Scientist: The target is a DUF569 domain-containing protein from Prunus yedoensis var. nudiflora: MEFLRQAKVVRFRSHHNKYLLAADDEVSVWQHRDGTVKNARWTVELISQNSNTLRLKSCFGKYLTALSTPCLLGIKSKKVLQTLPRTLDSIVEWEPVSVTKGYKVKLKTANGQYLRASGCSLPPWKDSISHDNPNWRKPGSPMEIDLTSPKQNSPSDKEKN

The starting design is a 73-residue minibinder: NLSPNMSPKERQDRLEDMEEMREDFEEYEEQYHESAEELRQAIRNGQSAEQKLRQLQQQRQFYKQQYIDFMNQ

Computed backbone of the complex, before any changes:
Amino acid sequence: MEFLRQAKVVRFRSHHNKYLLAADDEVSVWQHRDGTVKNARWTVELISQNSNTLRLKSCFGKYLTALSTPCLLGIKSKKVLQTLPRTLDSIVEWEPVSVTKGYKVKLKTANGQYLRASGCSLPPWKDSISHDNPNWRKPGSPMEIDLTSPKQNSPSDKEKN
Amino acid sequence: NLSPNMSPKERQDRLEDMEEMREDFEEYEEQYHESAEELRQAIRNGQSAEQKLRQLQQQRQFYKQQYIDFMNQ
């Protein structure tokens, strides 16, 4: 938790060894093995110095969003997308909850649900990211936090003034 | 399902995939049965829900077959 307050840009690696990724369609979010792409980089925005919640901004300037739309007909798990809402409200707010071992967090929604990263090889679950209530089968997906900085060295990037 | 020529990592990855798929499908089945019963109750109460129930049943049959095929690979 503390290093998320100090980090500006991070990656989230699921227990399936895939990175939380903002898709090129600028709407979808999933997991992907290649964490070197800009799509796996999330800018951390603290809501306040005293808040336990943060916003996660994609390389497209959109926010990780917990929607109320079901993933499938008749299913309780809900969509996670990247969106740019007119007012930044609770659907783009995430609470990182530390797990007891390692530098891993579960990402909790404002309504108490958790981000899930599916390990399934079949659509509709393949590489999916969703949110749902925790239960004994799926207590929320631990995400290993990885710092993507520092910025690559380039002469133009070294000029500050 | 498991090849004797798999590396230890490939074998472990396959076993983890199968367990995750089983958990996903078991959760799907529970929610399907709950949703289907809600639609059947709506039909008994005179509401028009027959087409949605058929869509749900077709969706379930498709994903059940995908699950069976995956687990028997």

Where do they meet?

Colleague: Mostly at the target's loops L72 to K76 and G119 to W125, whose hydrophobic side chains lie near R116, D132 and K138. The binder's first helix runs across them, with Y28 against target I75 and W125, while its second helix touches target L73 and P124. All structures and effects on binding here are computed by a model, not measured.

Scientist: What does Q66I, in the binder's second helix, do?

Colleague: It is predicted to impair binding. The glutamine only grazes target L122, and with isoleucine the model cannot place the binder reliably. So light a contact doesn't explain the loss.

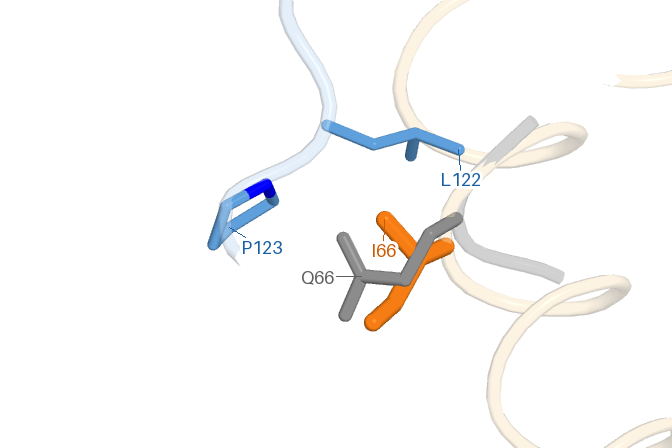
Q66I near target L122 and P123, with the old side chain gray, the new one orange and target residues blue. Here and below, any dashes link polar atoms that lie close in one sampled model; the text follows the consensus of the predictions, so the two can differ.

Scientist: And D24Q/Q41E, in the first helix?

Colleague: Predicted affinity rises, and this becomes the working design. Binder Q24 still rests on target C120 and W125, but gives up the aspartate's hydrogen bond to S118 and salt bridge to K138. A longer, neutral side chain may suit that partly hydrophobic spot. Position 41 makes no lasting contact either way, though neither change is tested alone.

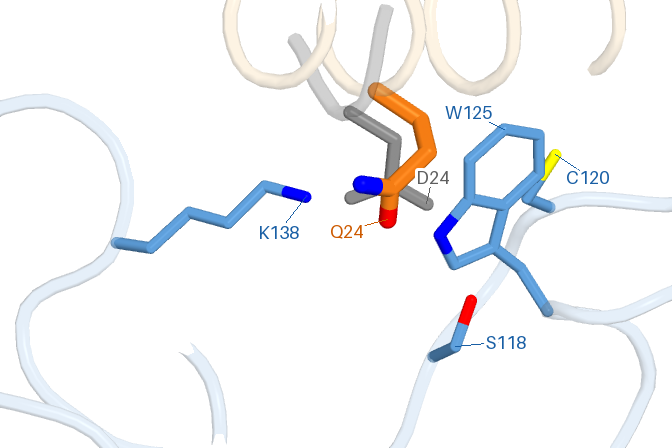
D24Q with target S118, C120, W125 and K138.

Scientist: How about Y28V/Q66R?

Colleague: That is expected to hurt badly, and no dependable pose emerges. Binder Y28 lies against target I75 and W125, and Q66 against L122. Valine probably cannot fill the ring's space, while arginine brings charge near a leucine. Either could be responsible.

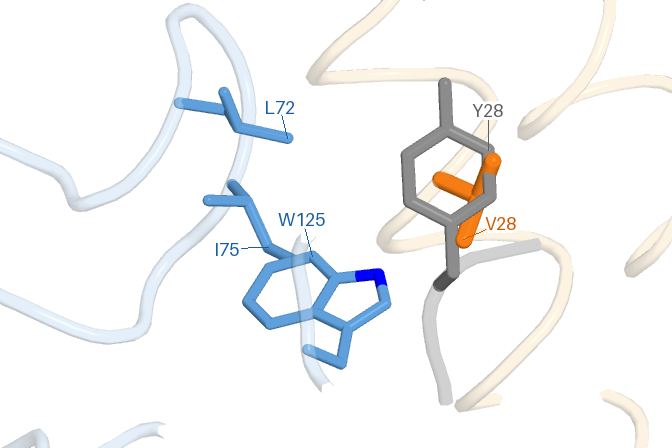
Y28V with target L72, I75 and W125.

Scientist: What about K52I, in the second helix?

Colleague: It is predicted to boost binding, so it joins the working design. The lysine leans on target L73, yet isoleucine hardly reaches it. Elsewhere, binder D17 gains a hydrogen bond to target S121, and binder Y67 and F70 settle on L122, while some other contacts lapse. The benefit may come from that adjusted fit.

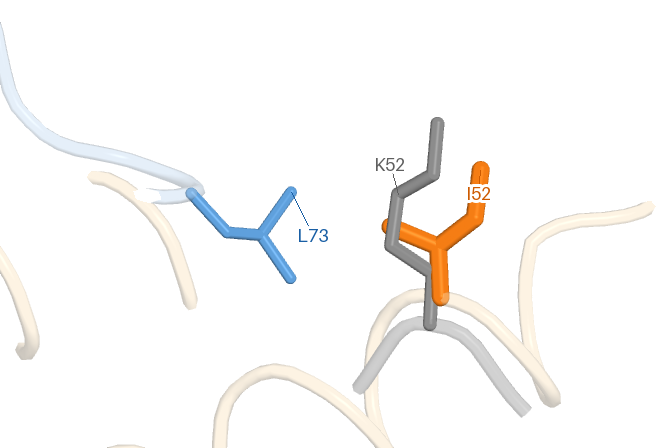
K52I beside target L73.

Scientist: What happens with E20I/Q66E?

Colleague: Predicted affinity falls sharply. Binder E20 brushes target G119 and C120, and Q66 now rests on P123. Neither replacement holds a contact, and the binder adopts another pose. The pair leaves each change's share unclear.

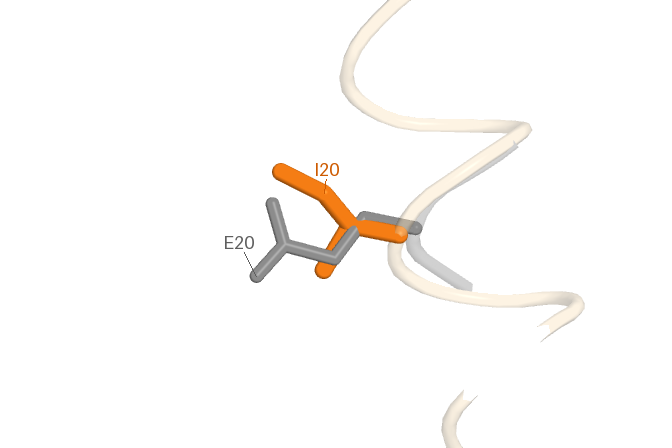
E20I, with the old binder overlaid on the new pose and no target residue near enough to draw.

Scientist: And E26D/Q31Y?

Colleague: This variant is much less likely to bind, by the model, and its placement is uncertain. Binder E26 has no stable contact, but Q31 lies against target I75 and K76 and hydrogen-bonds to the K76 backbone. A bulky ring may be unable to mimic that amide, although aspartate could also weaken the helix.

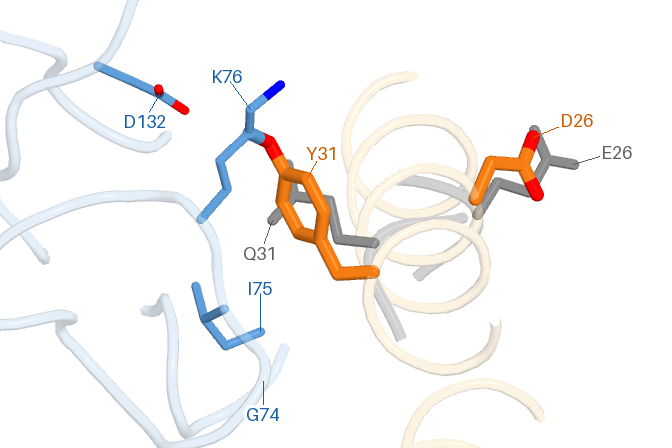
Q31Y and E26D with target G74, I75, K76 and D132.

Scientist: What does Y28H/Y63K give?

Colleague: It is predicted to impair binding severely, with no reliable pose. Binder Y28 covers target L72, I75 and W125, and Y63, on the second helix, covers L72 and P124. A smaller polar ring and a charged chain plausibly match this hydrophobic patch poorly.

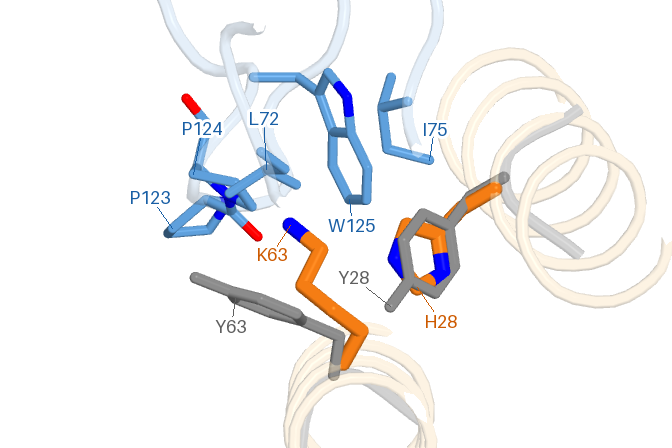
Y28H and Y63K overlaid on the earlier pose, with target L72, I75, P123, P124 and W125.

Scientist: How does E20K/E34G fare?

Colleague: Predicted affinity falls steeply, and the model finds no convincing arrangement. The changes reverse the binder's charge beside target G119 and C120 and remove binder E34's salt bridge to target K76. Glycine also tends to destabilize helices, so several causes are possible.

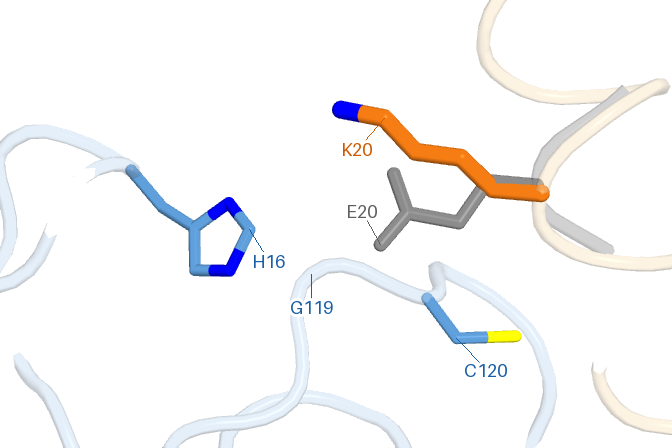
E20K overlaid on the earlier pose, with target H16, G119 and C120.

Scientist: And Q24L/Y28V?

Colleague: It is expected to hurt greatly, again without a trustworthy pose. Binder Q24 touches target C120 and W125 and here hydrogen-bonds to K138, which leucine cannot do. Valine also removes the ring covering target L72, I75 and W125. Both variants with Y28V fare poorly, which casts suspicion on it without isolating it.

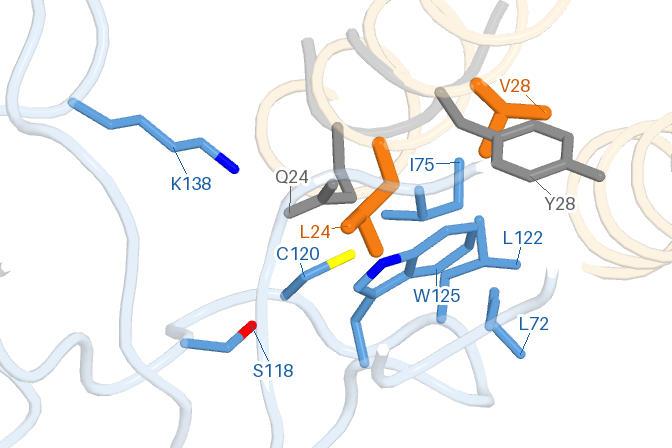
Q24L and Y28V overlaid on the earlier pose, with target L72, I75, S118, C120, L122, W125 and K138.

Scientist: What about Q31E/Q66W?

Colleague: The pair is predicted to diminish binding greatly, and the binder docks differently. Binder residue 31 leaves target I75 and K76 to form salt bridges with R116 and K138, beside C120 and W125. Binder W66 loses the glutamine's contact with target P123. The new salt bridges apparently cannot make up for the original fit.

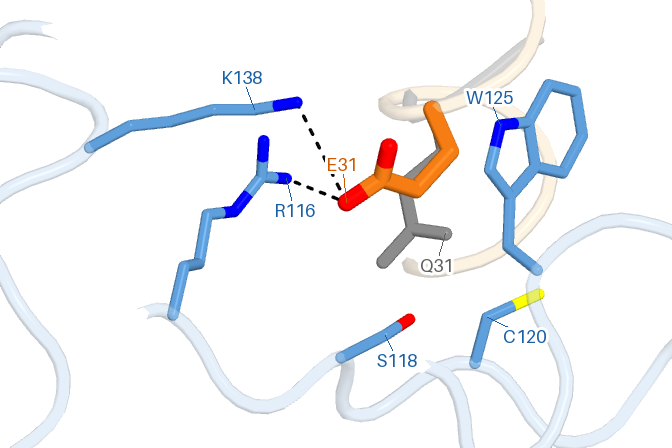
Q31E, with the old binder overlaid on the new pose, near target R116, S118, C120, W125 and K138.

Scientist: What does E20I do alone?

Colleague: Predicted affinity falls, though less than with Q66E included. Isoleucine loses the light contact with target G119 and C120, and the pose shifts. Binder D17's hydrogen bond to target S121, E27's salt bridge to K138 and Y67's contact with L122 also go. The glutamate may help position the first helix.

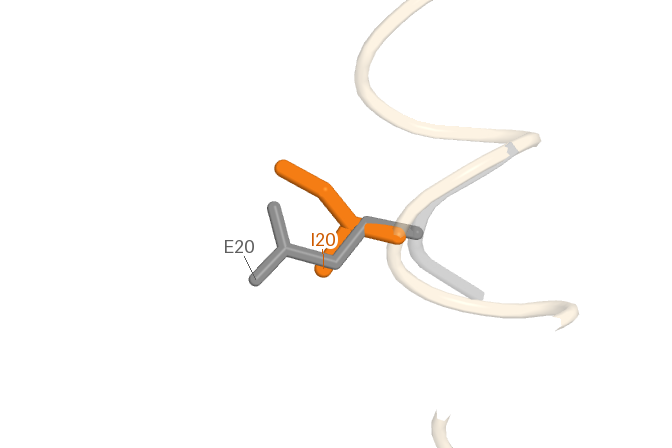
E20I, with the old binder overlaid on the new pose and no target residue within drawing range.

Scientist: And D17H/Q55F?

Colleague: By the model, it is far less likely to bind, and no pose is credible. Binder D17 hydrogen-bonds to target S121, while Q55, on the second helix, skims L73. Histidine may disrupt that bond, or phenylalanine may crowd the leucine.

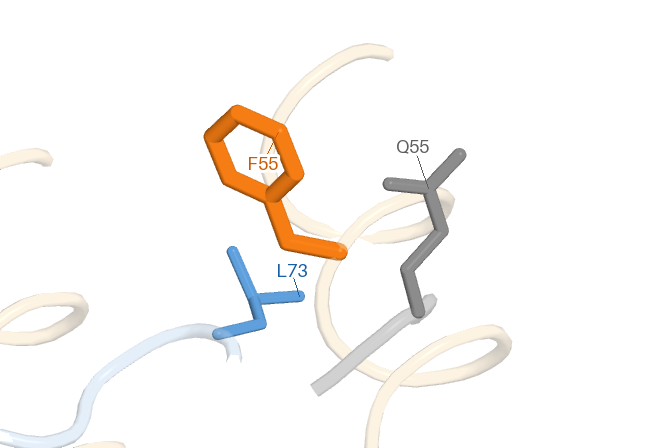
Q55F overlaid on the earlier pose, beside target L73.

Scientist: How about Y63H/F70E?

Colleague: That is expected to hurt heavily, leaving the binder's position unresolved. Binder Y63 sits on target L72 and P124, and F70 on L122 and P123. Leucines and prolines offer little to polar side chains, and burying a glutamate there would probably be costly.

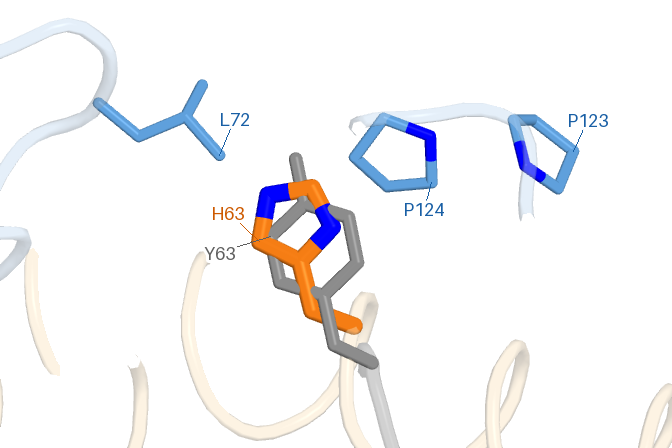
Y63H with target L72, P123 and P124.

Scientist: What about F25I, in the first helix?

Colleague: It is predicted to diminish binding, and the pose changes. Both side chains only graze target L122, so contacts don't explain it. The ring might support the binder's own fold.

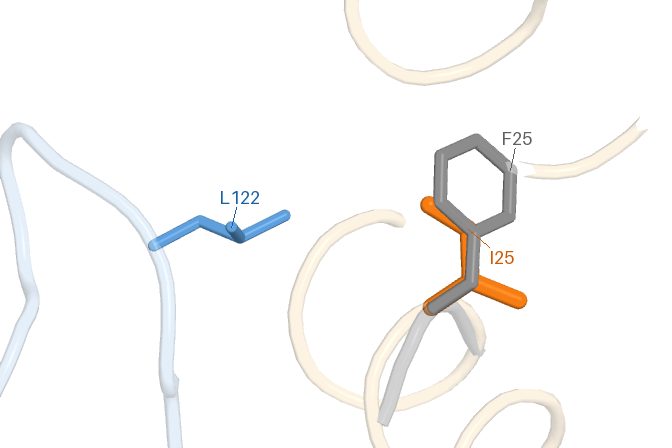
F25I, with the old binder overlaid on the new pose, near target L122.

Scientist: And Y63I/F70V?

Colleague: Predicted affinity holds about level, so the working design stays. Binder residue 63 trades target L72 and P124 for W125, and V70 keeps P123 but loses L122. Given the earlier polar replacements, these positions seem to need hydrophobic character more than aromatic rings.

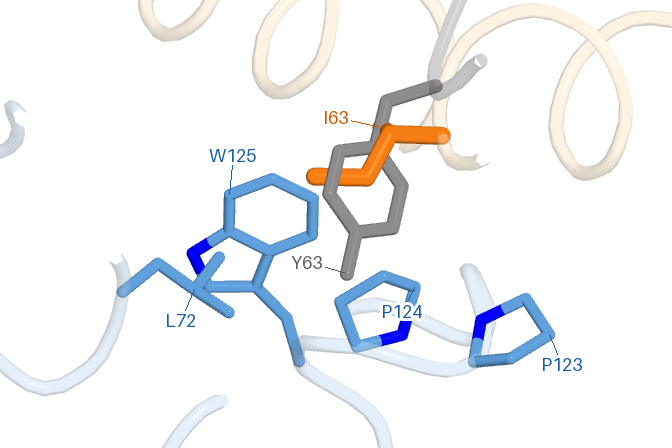
Y63I with target L72, P123, P124 and W125.

Scientist: What comes of M21N/Y63V?

Colleague: It is predicted to improve binding and becomes the working design. Binder M21 lies across target C120, S121 and L122; asparagine keeps L122 and hydrogen-bonds to S121, including its backbone. Binder V63 meets target W125, while binder Q59 gains L72 and Q66 gains P124. The short amide plausibly suits the loop's exposed polar groups, but the changes share the credit.

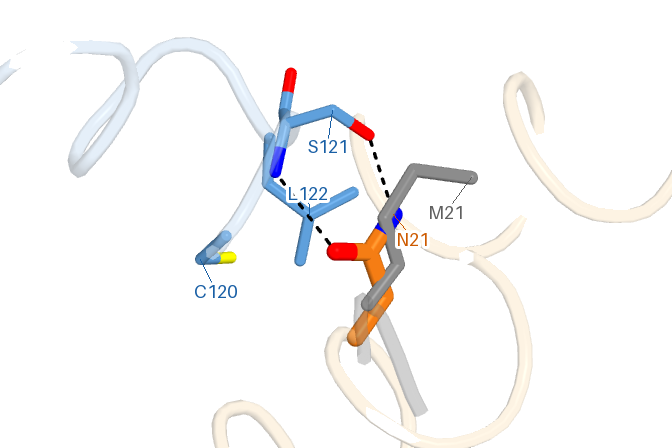
M21N with target C120, S121 and L122.

Scientist: What does E34K do?

Colleague: Predicted binding is essentially unchanged, and the change isn't kept. Binder E34 now only brushes target K76, and lysine puts like charges close together. Solvent may soften that repulsion. Since the salt bridge had already faded, this doesn't settle the earlier E34G result.

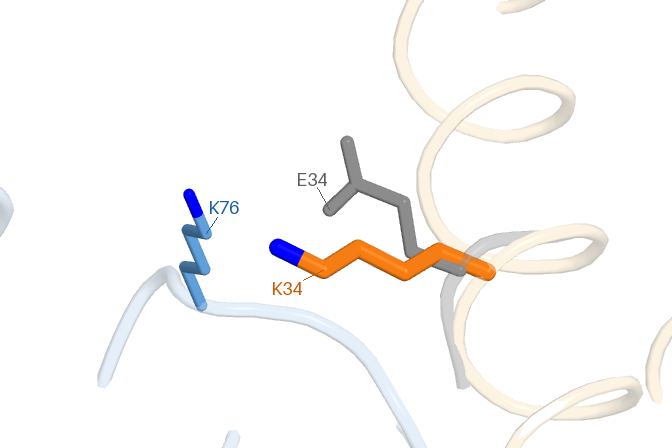
E34K beside target K76.

Scientist: And D17S/Q31H?

Colleague: Predicted affinity falls. Binder S17 still hydrogen-bonds to target S121. Binder H31 stays against target I75 and K76 but loses the backbone hydrogen bond, and binder Q66 slips off target P124. That missing bond is a plausible cause, though D17S may contribute.

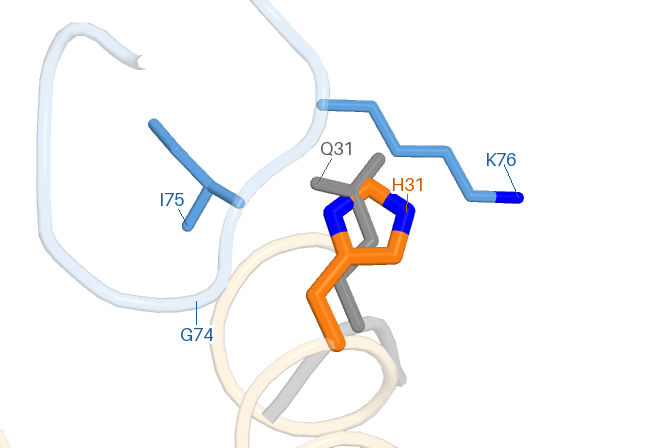
Q31H with target G74, I75 and K76.

Scientist: Which design is best overall?

Colleague: The one carrying M21N/D24Q/Q41E/K52I/Y63V, which has a confidently modelled interface and is predicted to bind far better than the start: NLSPNMSPKERQDRLEDMEENREQFEEYEEQYHESAEELREAIRNGQSAEQILRQLQQQRQFVKQQYIDFMNQ

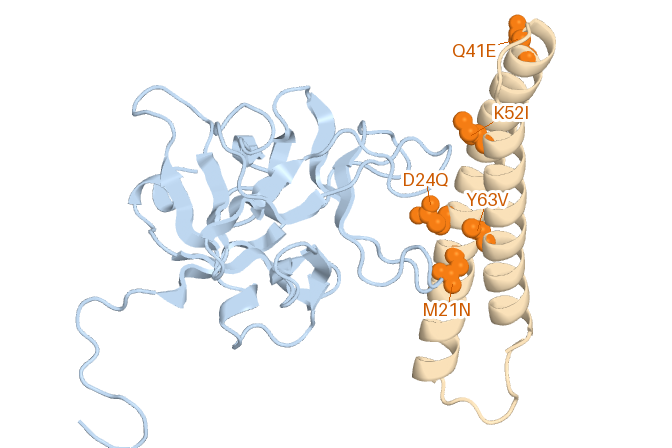
The whole final complex, with the target pale blue, the binder pale orange and side chains that differ from the start as orange spheres.

Scientist: So what does this target want from a binder?

Colleague: The predictions favor hydrophobic cover for its loops, bordered by well-placed hydrogen bonds. The cover comes from binder Y28 on target L72, I75 and W125, binder L56 on L73, a compact hydrophobic residue at binder 63 on W125, and binder Y67 and F70 on L122.

Around it, they favor polar side chains: binder D17 and N21 at target S121, Q24 and the acidic E27 at target K138, and Q31, S35 and Q59 at the backbone of target K76, G74 and L73, respectively. Binder E20, F25 and Q66 are worth keeping, since even single changes there lower predicted affinity, and isoleucine beats lysine at 52.

They disfavor shrinking binder Y28, replacing Q31's amide, or putting polar or charged residues at 63 and 70, though those lessons rest on paired changes.